Researcher: How does a small β-sheet grip a helical surface that mixes charged, polar and greasy side chains? The target is a lipoprotein, possibly just one domain of it, and the binder is a 64-residue minibinder.

Target sequence: MTLRITISTILLLALTGCSSPKQPASQPQRALCGTGDPMTQTTLYFGLNRPQGAAITEAEWQSFVDEQVTPRFQDGLTVFAAKGQWMGNDGRLARENSRALLLIHAPNQTSEHKIEALRTLYKQHFAQDAVMRVDNPVCVAF

Starting binder: QKISFQVGESDSKEELEKEAEKKKEKLLKGKYPDYDIRIYTLEFKDDNGKIMYEASLFATKKKQ

Here is the predicted structure of the unmutated complex.
Amino acid sequence: MTLRITISTILLLALTGCSSPKQPASQPQRALCGTGDPMTQTTLYFGLNRPQGAAITEAEWQSFVDEQVTPRFQDGLTVFAAKGQWMGNDGRLARENSRALLLIHAPNQTSEHKIEALRTLYKQHFAQDAVMRVDNPVCVAF
Amino acid sequence: QKISFQVGESDSKEELEKEAEKKKEKLLKGKYPDYDIRIYTLEFKDDNGKIMYEASLFATKKKQ
Repeated sequence: MTLRITISTILLLALTGCSSPKQPASQPQRALCGTGDPMTQTTLYFGLNRPQGAAITEAEWQSFVDEQVTPRFQDGLTVFAAKGQWMGNDGRLARENSRALLLIHAPNQTSEHKIEALRTLYKQHFAQDAVMRVDNPVCVAF
Repeated sequence: QKISFQVGESDSKEELEKEAEKKKEKLLKGKYPDYDIRIYTLEFKDDNGKIMYEASLFATKKKQ
């Protein structure tokens, strides 16, 4: 094994000495997509309970999608009806109807600020404490 | 009942708020005369680190 010869060809790889081979451990997300293109799936979970008053209505939710979400994500979005459940600090079971908003996008700053704006606007407009965000790398084909 | 509308984005907060006021007046004179409409502005940074603003209108139907 002539590890020193491998280092001598460093002009393309730029590593020497006792370094581990960088290939293929440095391969990007492309190696994981047999079909489709690498993108990010963001899922936002919007609770429909309000701290005061009646729950956020379907009309209010649909207006938020139509007037705030679609203008930022014109290529498409998907909404699922959902139910959240957890154990409260008092040991009581809590349940909440919610909406999961699924967005497929490139991982760039344009998408980042738009997603964060949606979370902030919803919290401010509907007096919500949180909008859970989950990001996953995905392979997307159309 | 609560609804909201995106106004737009700008590097000038003053120009953005002027556009928001114009849209608010159109809504009040048009389809939403019985709503209280407030302007809400967010600051963000673009890809180059430049400070930007976006604005929305928060509309709440007046109680009767």

Modeller: The structures and binding effects here, however plausible, are computed rather than measured. Each step mutates the parent, meaning the best binder so far.

Researcher: Does the E54->R variant gain or lose affinity compared with the parent?

Modeller: It is predicted to lose a great deal. E54, on the binder's third strand, forms a salt bridge with target R72. Arginine would put like charges together, which may be why the variant has no reliable docking position.

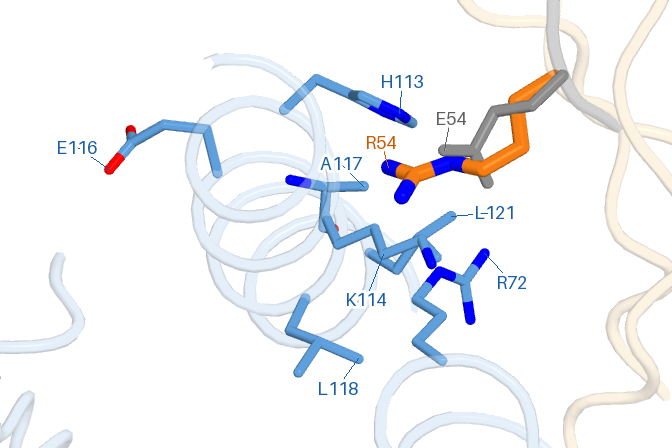
E54->R laid onto the parent's pose, with the old side chain gray, the new one orange and target residues, including R72 and H113, blue. These views use one predicted model apiece and draw its polar contacts as dashes; a bond that most other predictions lack is treated as absent in the text.

Researcher: After Q1->H with E54->Q, does binding go down?

Modeller: Yes, predicted binding falls sharply, with no convincing complex. Binder Q1 only grazes target A59 and E60, so I suspect the lost charge opposite target R72, though the two mutations are not separated.

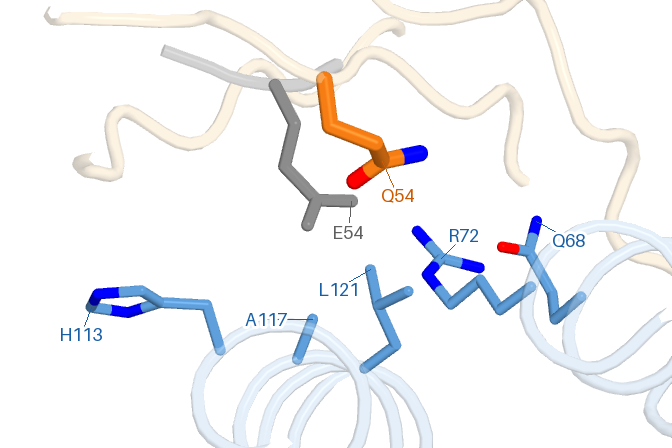
E54->Q with target Q68, R72 and H113.

Researcher: How should L42->M with F58->L rank against the parent?

Modeller: Far above it in predicted binding, and both carry forward. On the second strand, methionine keeps leucine's contacts with target A117, T120 and L121. On the third, L58 keeps target H125 but gives up the ring's contacts with L121 and Q124.

Binder Y40 now reaches target T120, binder S56 meets target L121, and the backbone of binder A59 hydrogen-bonds to target H125, although binder Q6 loses its backbone bond to target E67. The sheet may settle more snugly, but neither mutation can take sole credit.

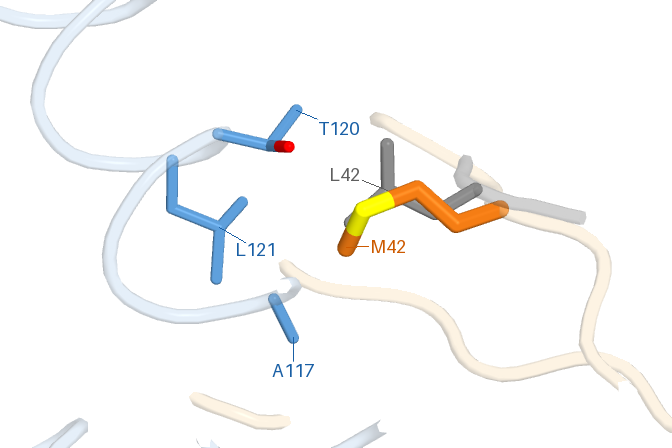
L42->M with target A117, T120 and L121.

Researcher: Is R38->E bad news for binding?

Modeller: Neither good nor bad in the prediction, so the parent stays. Either side chain on this second-strand site merely brushes target Q124, which probably explains why reversing the charge matters so little.

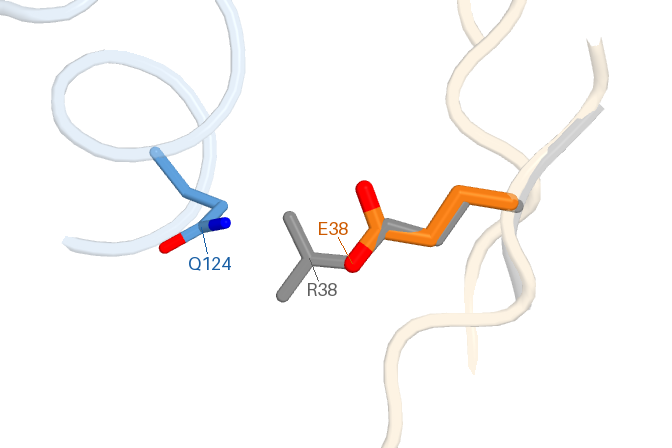
R38->E with target Q124.

Researcher: So if I introduce S56->T, does binding go down?

Modeller: Yes, it is predicted to drop steeply. Threonine on the third strand still touches target L121 but loses serine's hydrogen bond to target Q68. Its extra methyl may keep the hydroxyl from lining up.

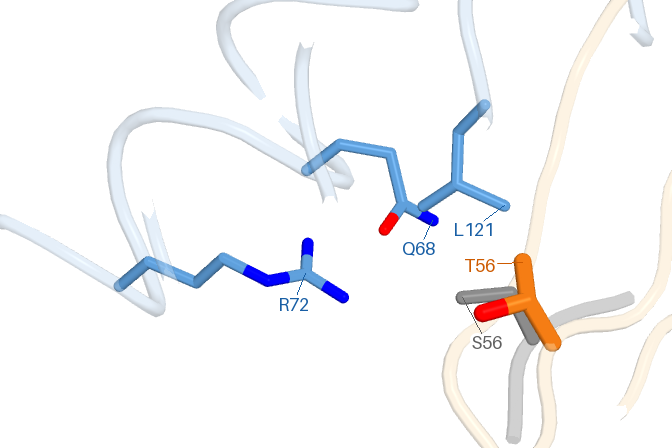
S56->T with target Q68, R72 and L121.

Researcher: Would you expect I3->Y to loosen the binder's hold?

Modeller: No, the modelled hold tightens, and Y3 joins the parent. This first-strand position keeps its backbone hydrogen bond to target H125, while the larger ring reaches target E60 and S63. Binder Q6 also regains its backbone bond to target E67. Both additions plausibly help.

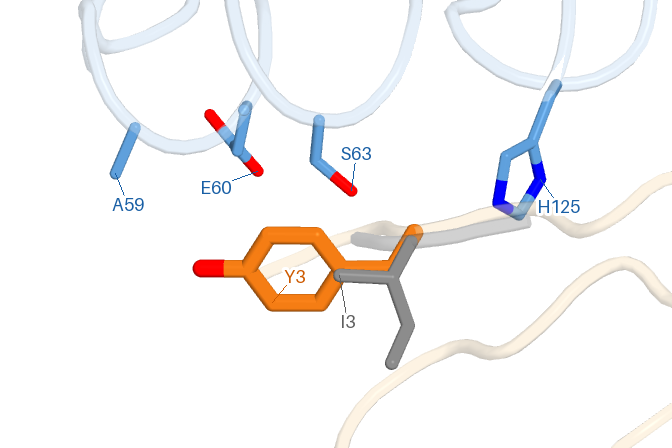
I3->Y with target E60, S63 and H125.

Researcher: Does Q6->N gain or lose affinity?

Modeller: Neither; predicted affinity is conserved, and Q6 stays. The shorter amide rests against target P71 instead of R72, and the first strand's backbone bond to target E67 survives. Binder E9 loses a hydrogen bond to target H113 at no evident net cost.

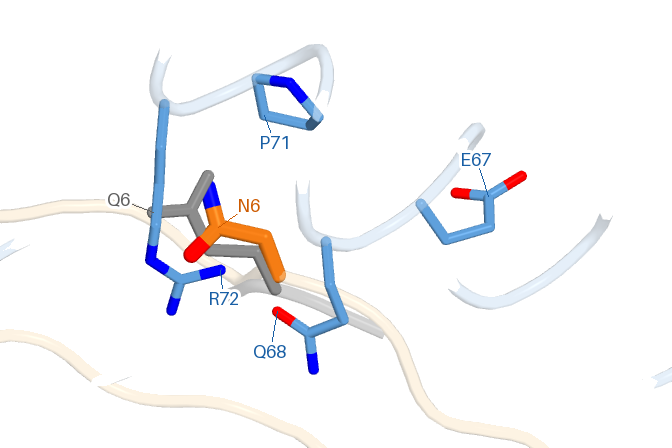
Q6->N with target E67, P71 and R72.

Researcher: After the binder's A59->K mutation, does binding go down?

Modeller: Yes, computed binding goes a long way down. Alanine on the third strand bonds through its backbone to target H125; lysine instead forms a salt bridge with target E67. The binder shifts, and its K2 loses its hold on target E60 and H125. The new charge pair apparently cannot repay that disruption.

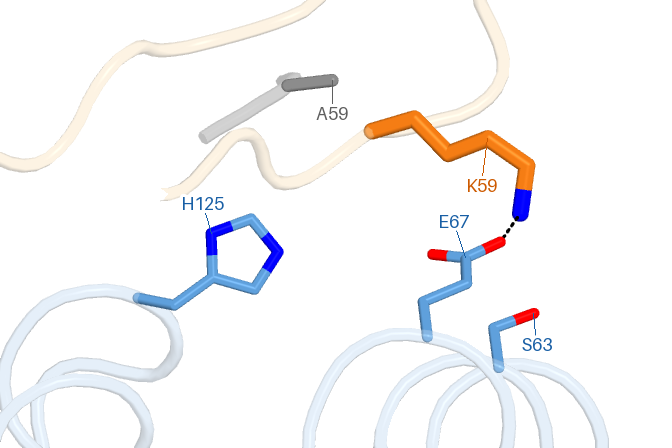
Binder A59->K with target S63, E67 and H125.

Researcher: Where does L58->H rank against the parent?

Modeller: Below it in predicted binding. Histidine keeps target H125 and adds L121, but binder Y40 and M42 both lose touch with target T120. A polar ring may fit this partly greasy patch less well than leucine.

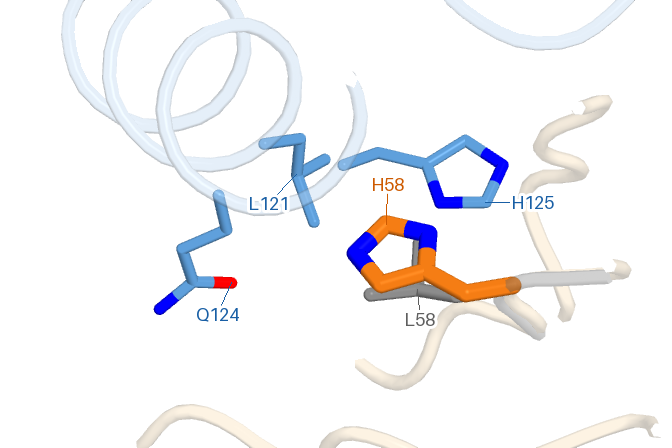
L58->H with target L121, Q124 and H125.

Researcher: Is E9->D with D47->H bad news?

Modeller: Yes, predicted binding is weaker. On the first strand, the shorter D9 loses the hydrogen bond to target H113. In a binder loop, D47 bonds to the backbone of target Q109 and T110 and to the T110 side chain, whereas histidine only skims Q109. The loop may matter more, since Q6->N sheds the E9 bond harmlessly, but neither mutation is isolated.

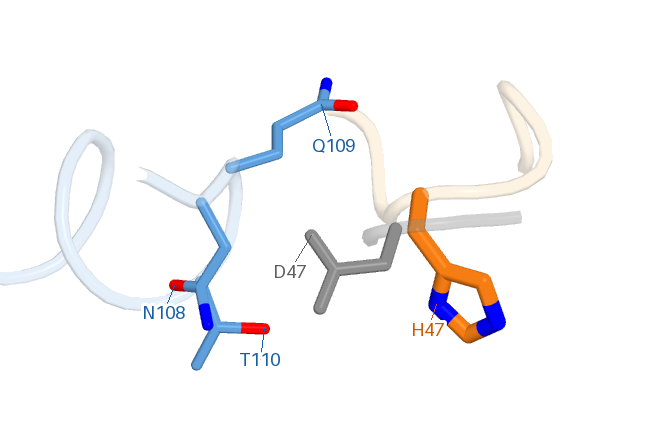
D47->H with target N108, Q109 and T110.

Researcher: If I introduce S4->A, does binding drop?

Modeller: Yes, heavily, according to the prediction. Serine on the first strand both touches and hydrogen-bonds to target Q68. Alanine keeps the contact but cannot make the bond, which suggests that the hydroxyl is what counts.

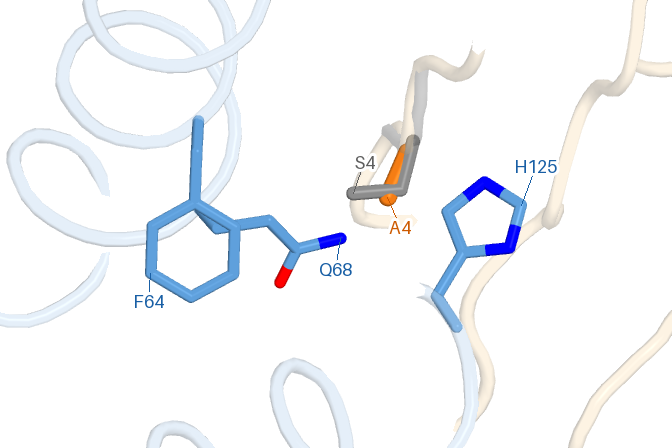
S4->A with target F64, Q68 and H125.

Researcher: Would you expect F5->N to loosen the hold?

Modeller: Yes, the modelled hold loosens greatly. Both residues lie against target E67, but along the same strand binder K2 loses its bonds to target E60 and H125. Phenylalanine favors β-structure more than asparagine does, so it may keep that strand in place.

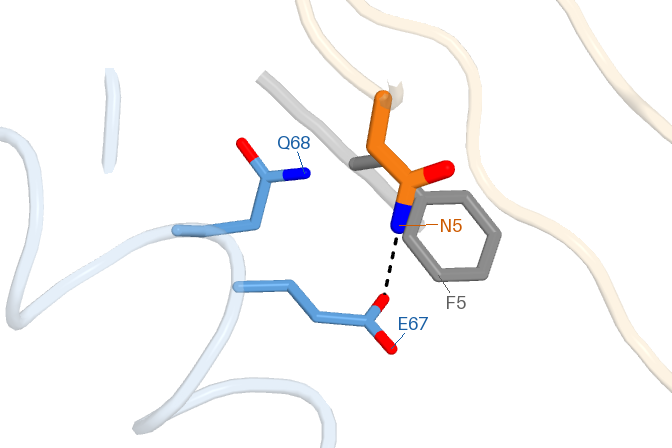
F5->N with target E67 and Q68.

Researcher: Does Q6->N combined with Y40->V gain or lose affinity?

Modeller: Computed affinity is about the same, so neither is kept. Binder N6 retains the backbone bond to target E67, touches P71 and hydrogen-bonds to R72. On the second strand, valine keeps target L121 but loses T120 and Q124. The tyrosine seems dispensable, at least in this pairing.

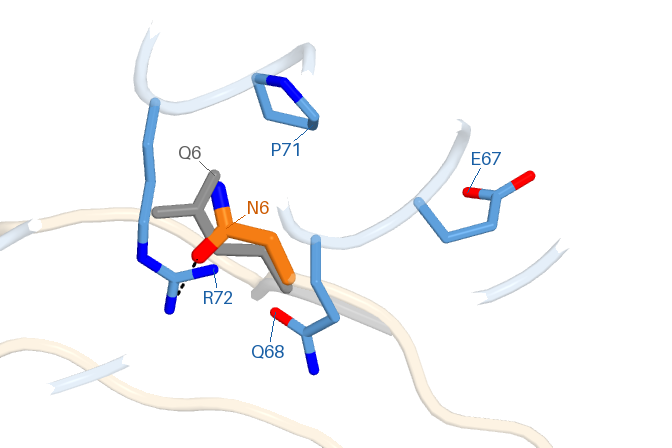
Q6->N with target E67, P71 and R72.

Researcher: After F44->D, does binding go down?

Modeller: Yes, predicted binding falls severely, and no dependable bound arrangement emerges. F44, on the second strand, lies against target H113. Aspartate removes that broad ring surface and brings a charge that is probably costly to bury.

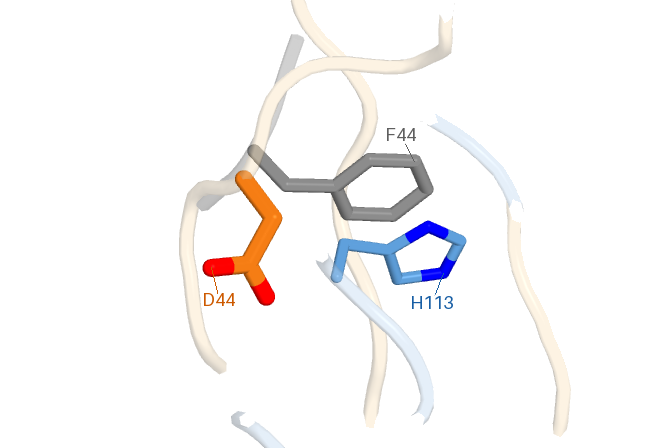
F44->D laid onto the parent's pose, with target H113.

Researcher: How should E54->D rank against the parent?

Modeller: Above it in predicted binding, so D54 carries forward. The shorter acid keeps the salt bridge to target R72 and now touches and hydrogen-bonds to target H113, which binder E9 releases. Binder Y40 also gains a hydrogen bond to target Q124. Aspartate seems to place its charge where it serves two partners.

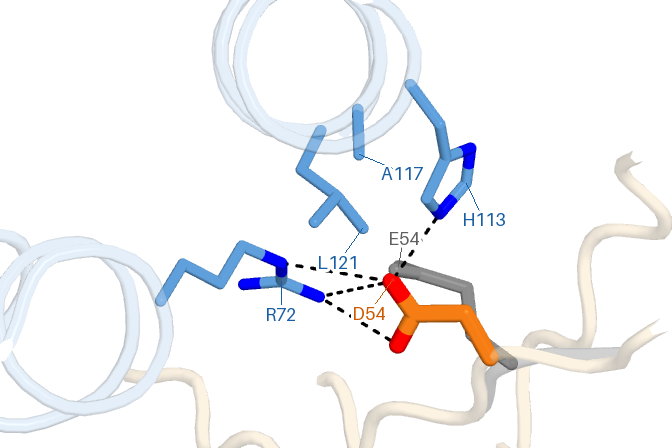
E54->D with target R72 and H113.

Researcher: Is E43->D bad news for binding?

Modeller: No, it is predicted to be neutral, and the parent stays. Neither acid at this second-strand position makes lasting contact with the target.

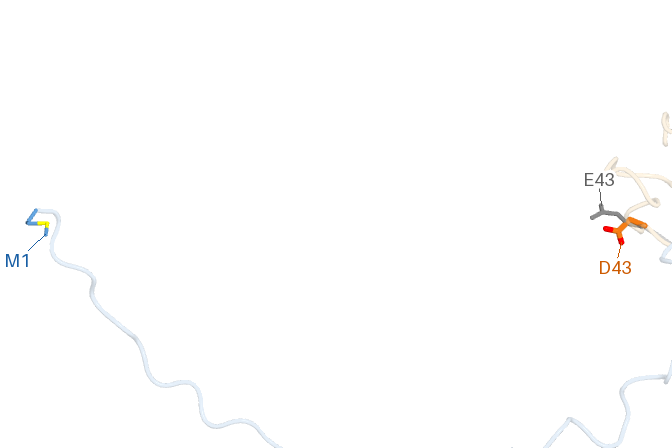
E43->D with target M1.

Researcher: So if I introduce K2->Y and D47->K, does binding go down?

Modeller: Yes, a large drop is expected. Tyrosine keeps the first strand's backbone bond to target E60 and adds contact with R50, but loses lysine's bond to the backbone of target H125. In the loop, K47 forfeits the hydrogen bonds to target Q109 and T110. Either loss, or both, could be responsible.

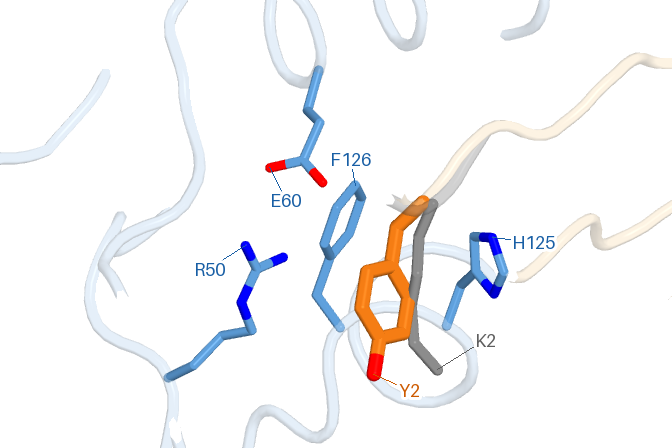
K2->Y with target R50, E60, H125 and F126.

Researcher: Would you expect S4->V to loosen the hold?

Modeller: Yes, the predicted hold is much looser. Valine touches target Q68 and adds L121 and H125, yet, like alanine, it lacks serine's hydrogen bond to Q68. Extra greasy contact appears to be no substitute.

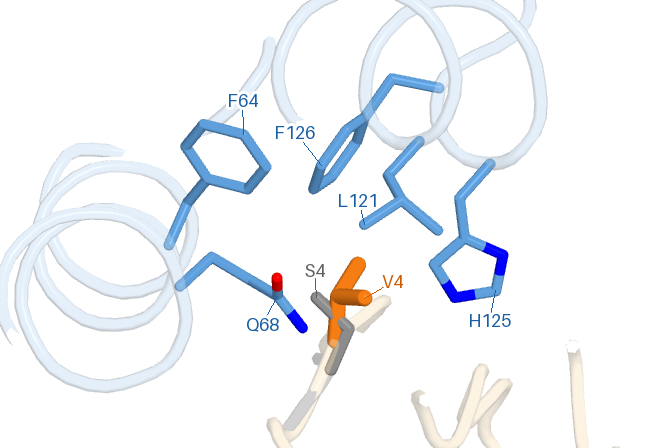
S4->V with target Q68, L121 and H125.

Researcher: Which design comes out best overall?

Modeller: The one carrying I3->Y, L42->M, E54->D and F58->L. It is predicted to bind far better than the starting binder, and its interface is modelled with confidence.

Final binder: QKYSFQVGESDSKEELEKEAEKKKEKLLKGKYPDYDIRIYTMEFKDDNGKIMYDASLLATKKKQ

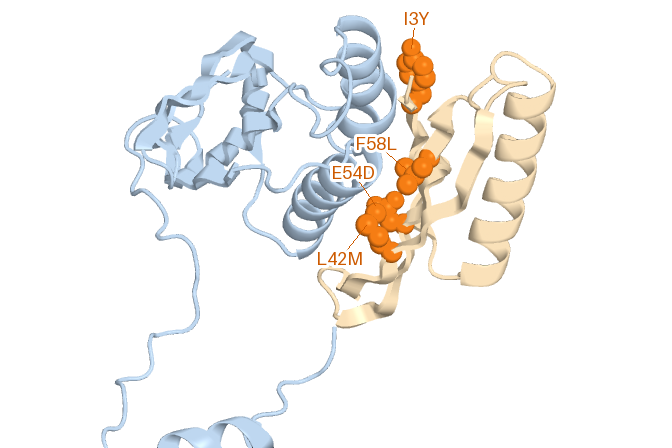
The whole final complex, with the target pale blue, the binder pale orange and the side chains that differ from the start as orange spheres.

Researcher: What does this target want from a binder?

Modeller: The predictions favor small, well-placed polar groups: serines at binder positions 4 and 56 for target Q68, and an acid at 54, preferably aspartate, for target R72 and H113. They also favor keeping binder K2 against target H125 and binder D47 against target Q109 and T110, though that evidence comes from paired mutations.

Around these, they favor aromatic rings at binder positions 3, 5 and 44, the M42 and L58 pair against the target helix spanning A117 to H125, and alanine at binder 59. Binder positions 6, 38, 40 and 43 tolerate the changes seen here.

They argue against a positive charge at binder 54 or 59, an acid at 44, asparagine at 5, histidine at 58, and branching at either serine. On this surface, added contact is not expected to help when it costs a hydrogen bond to target Q68.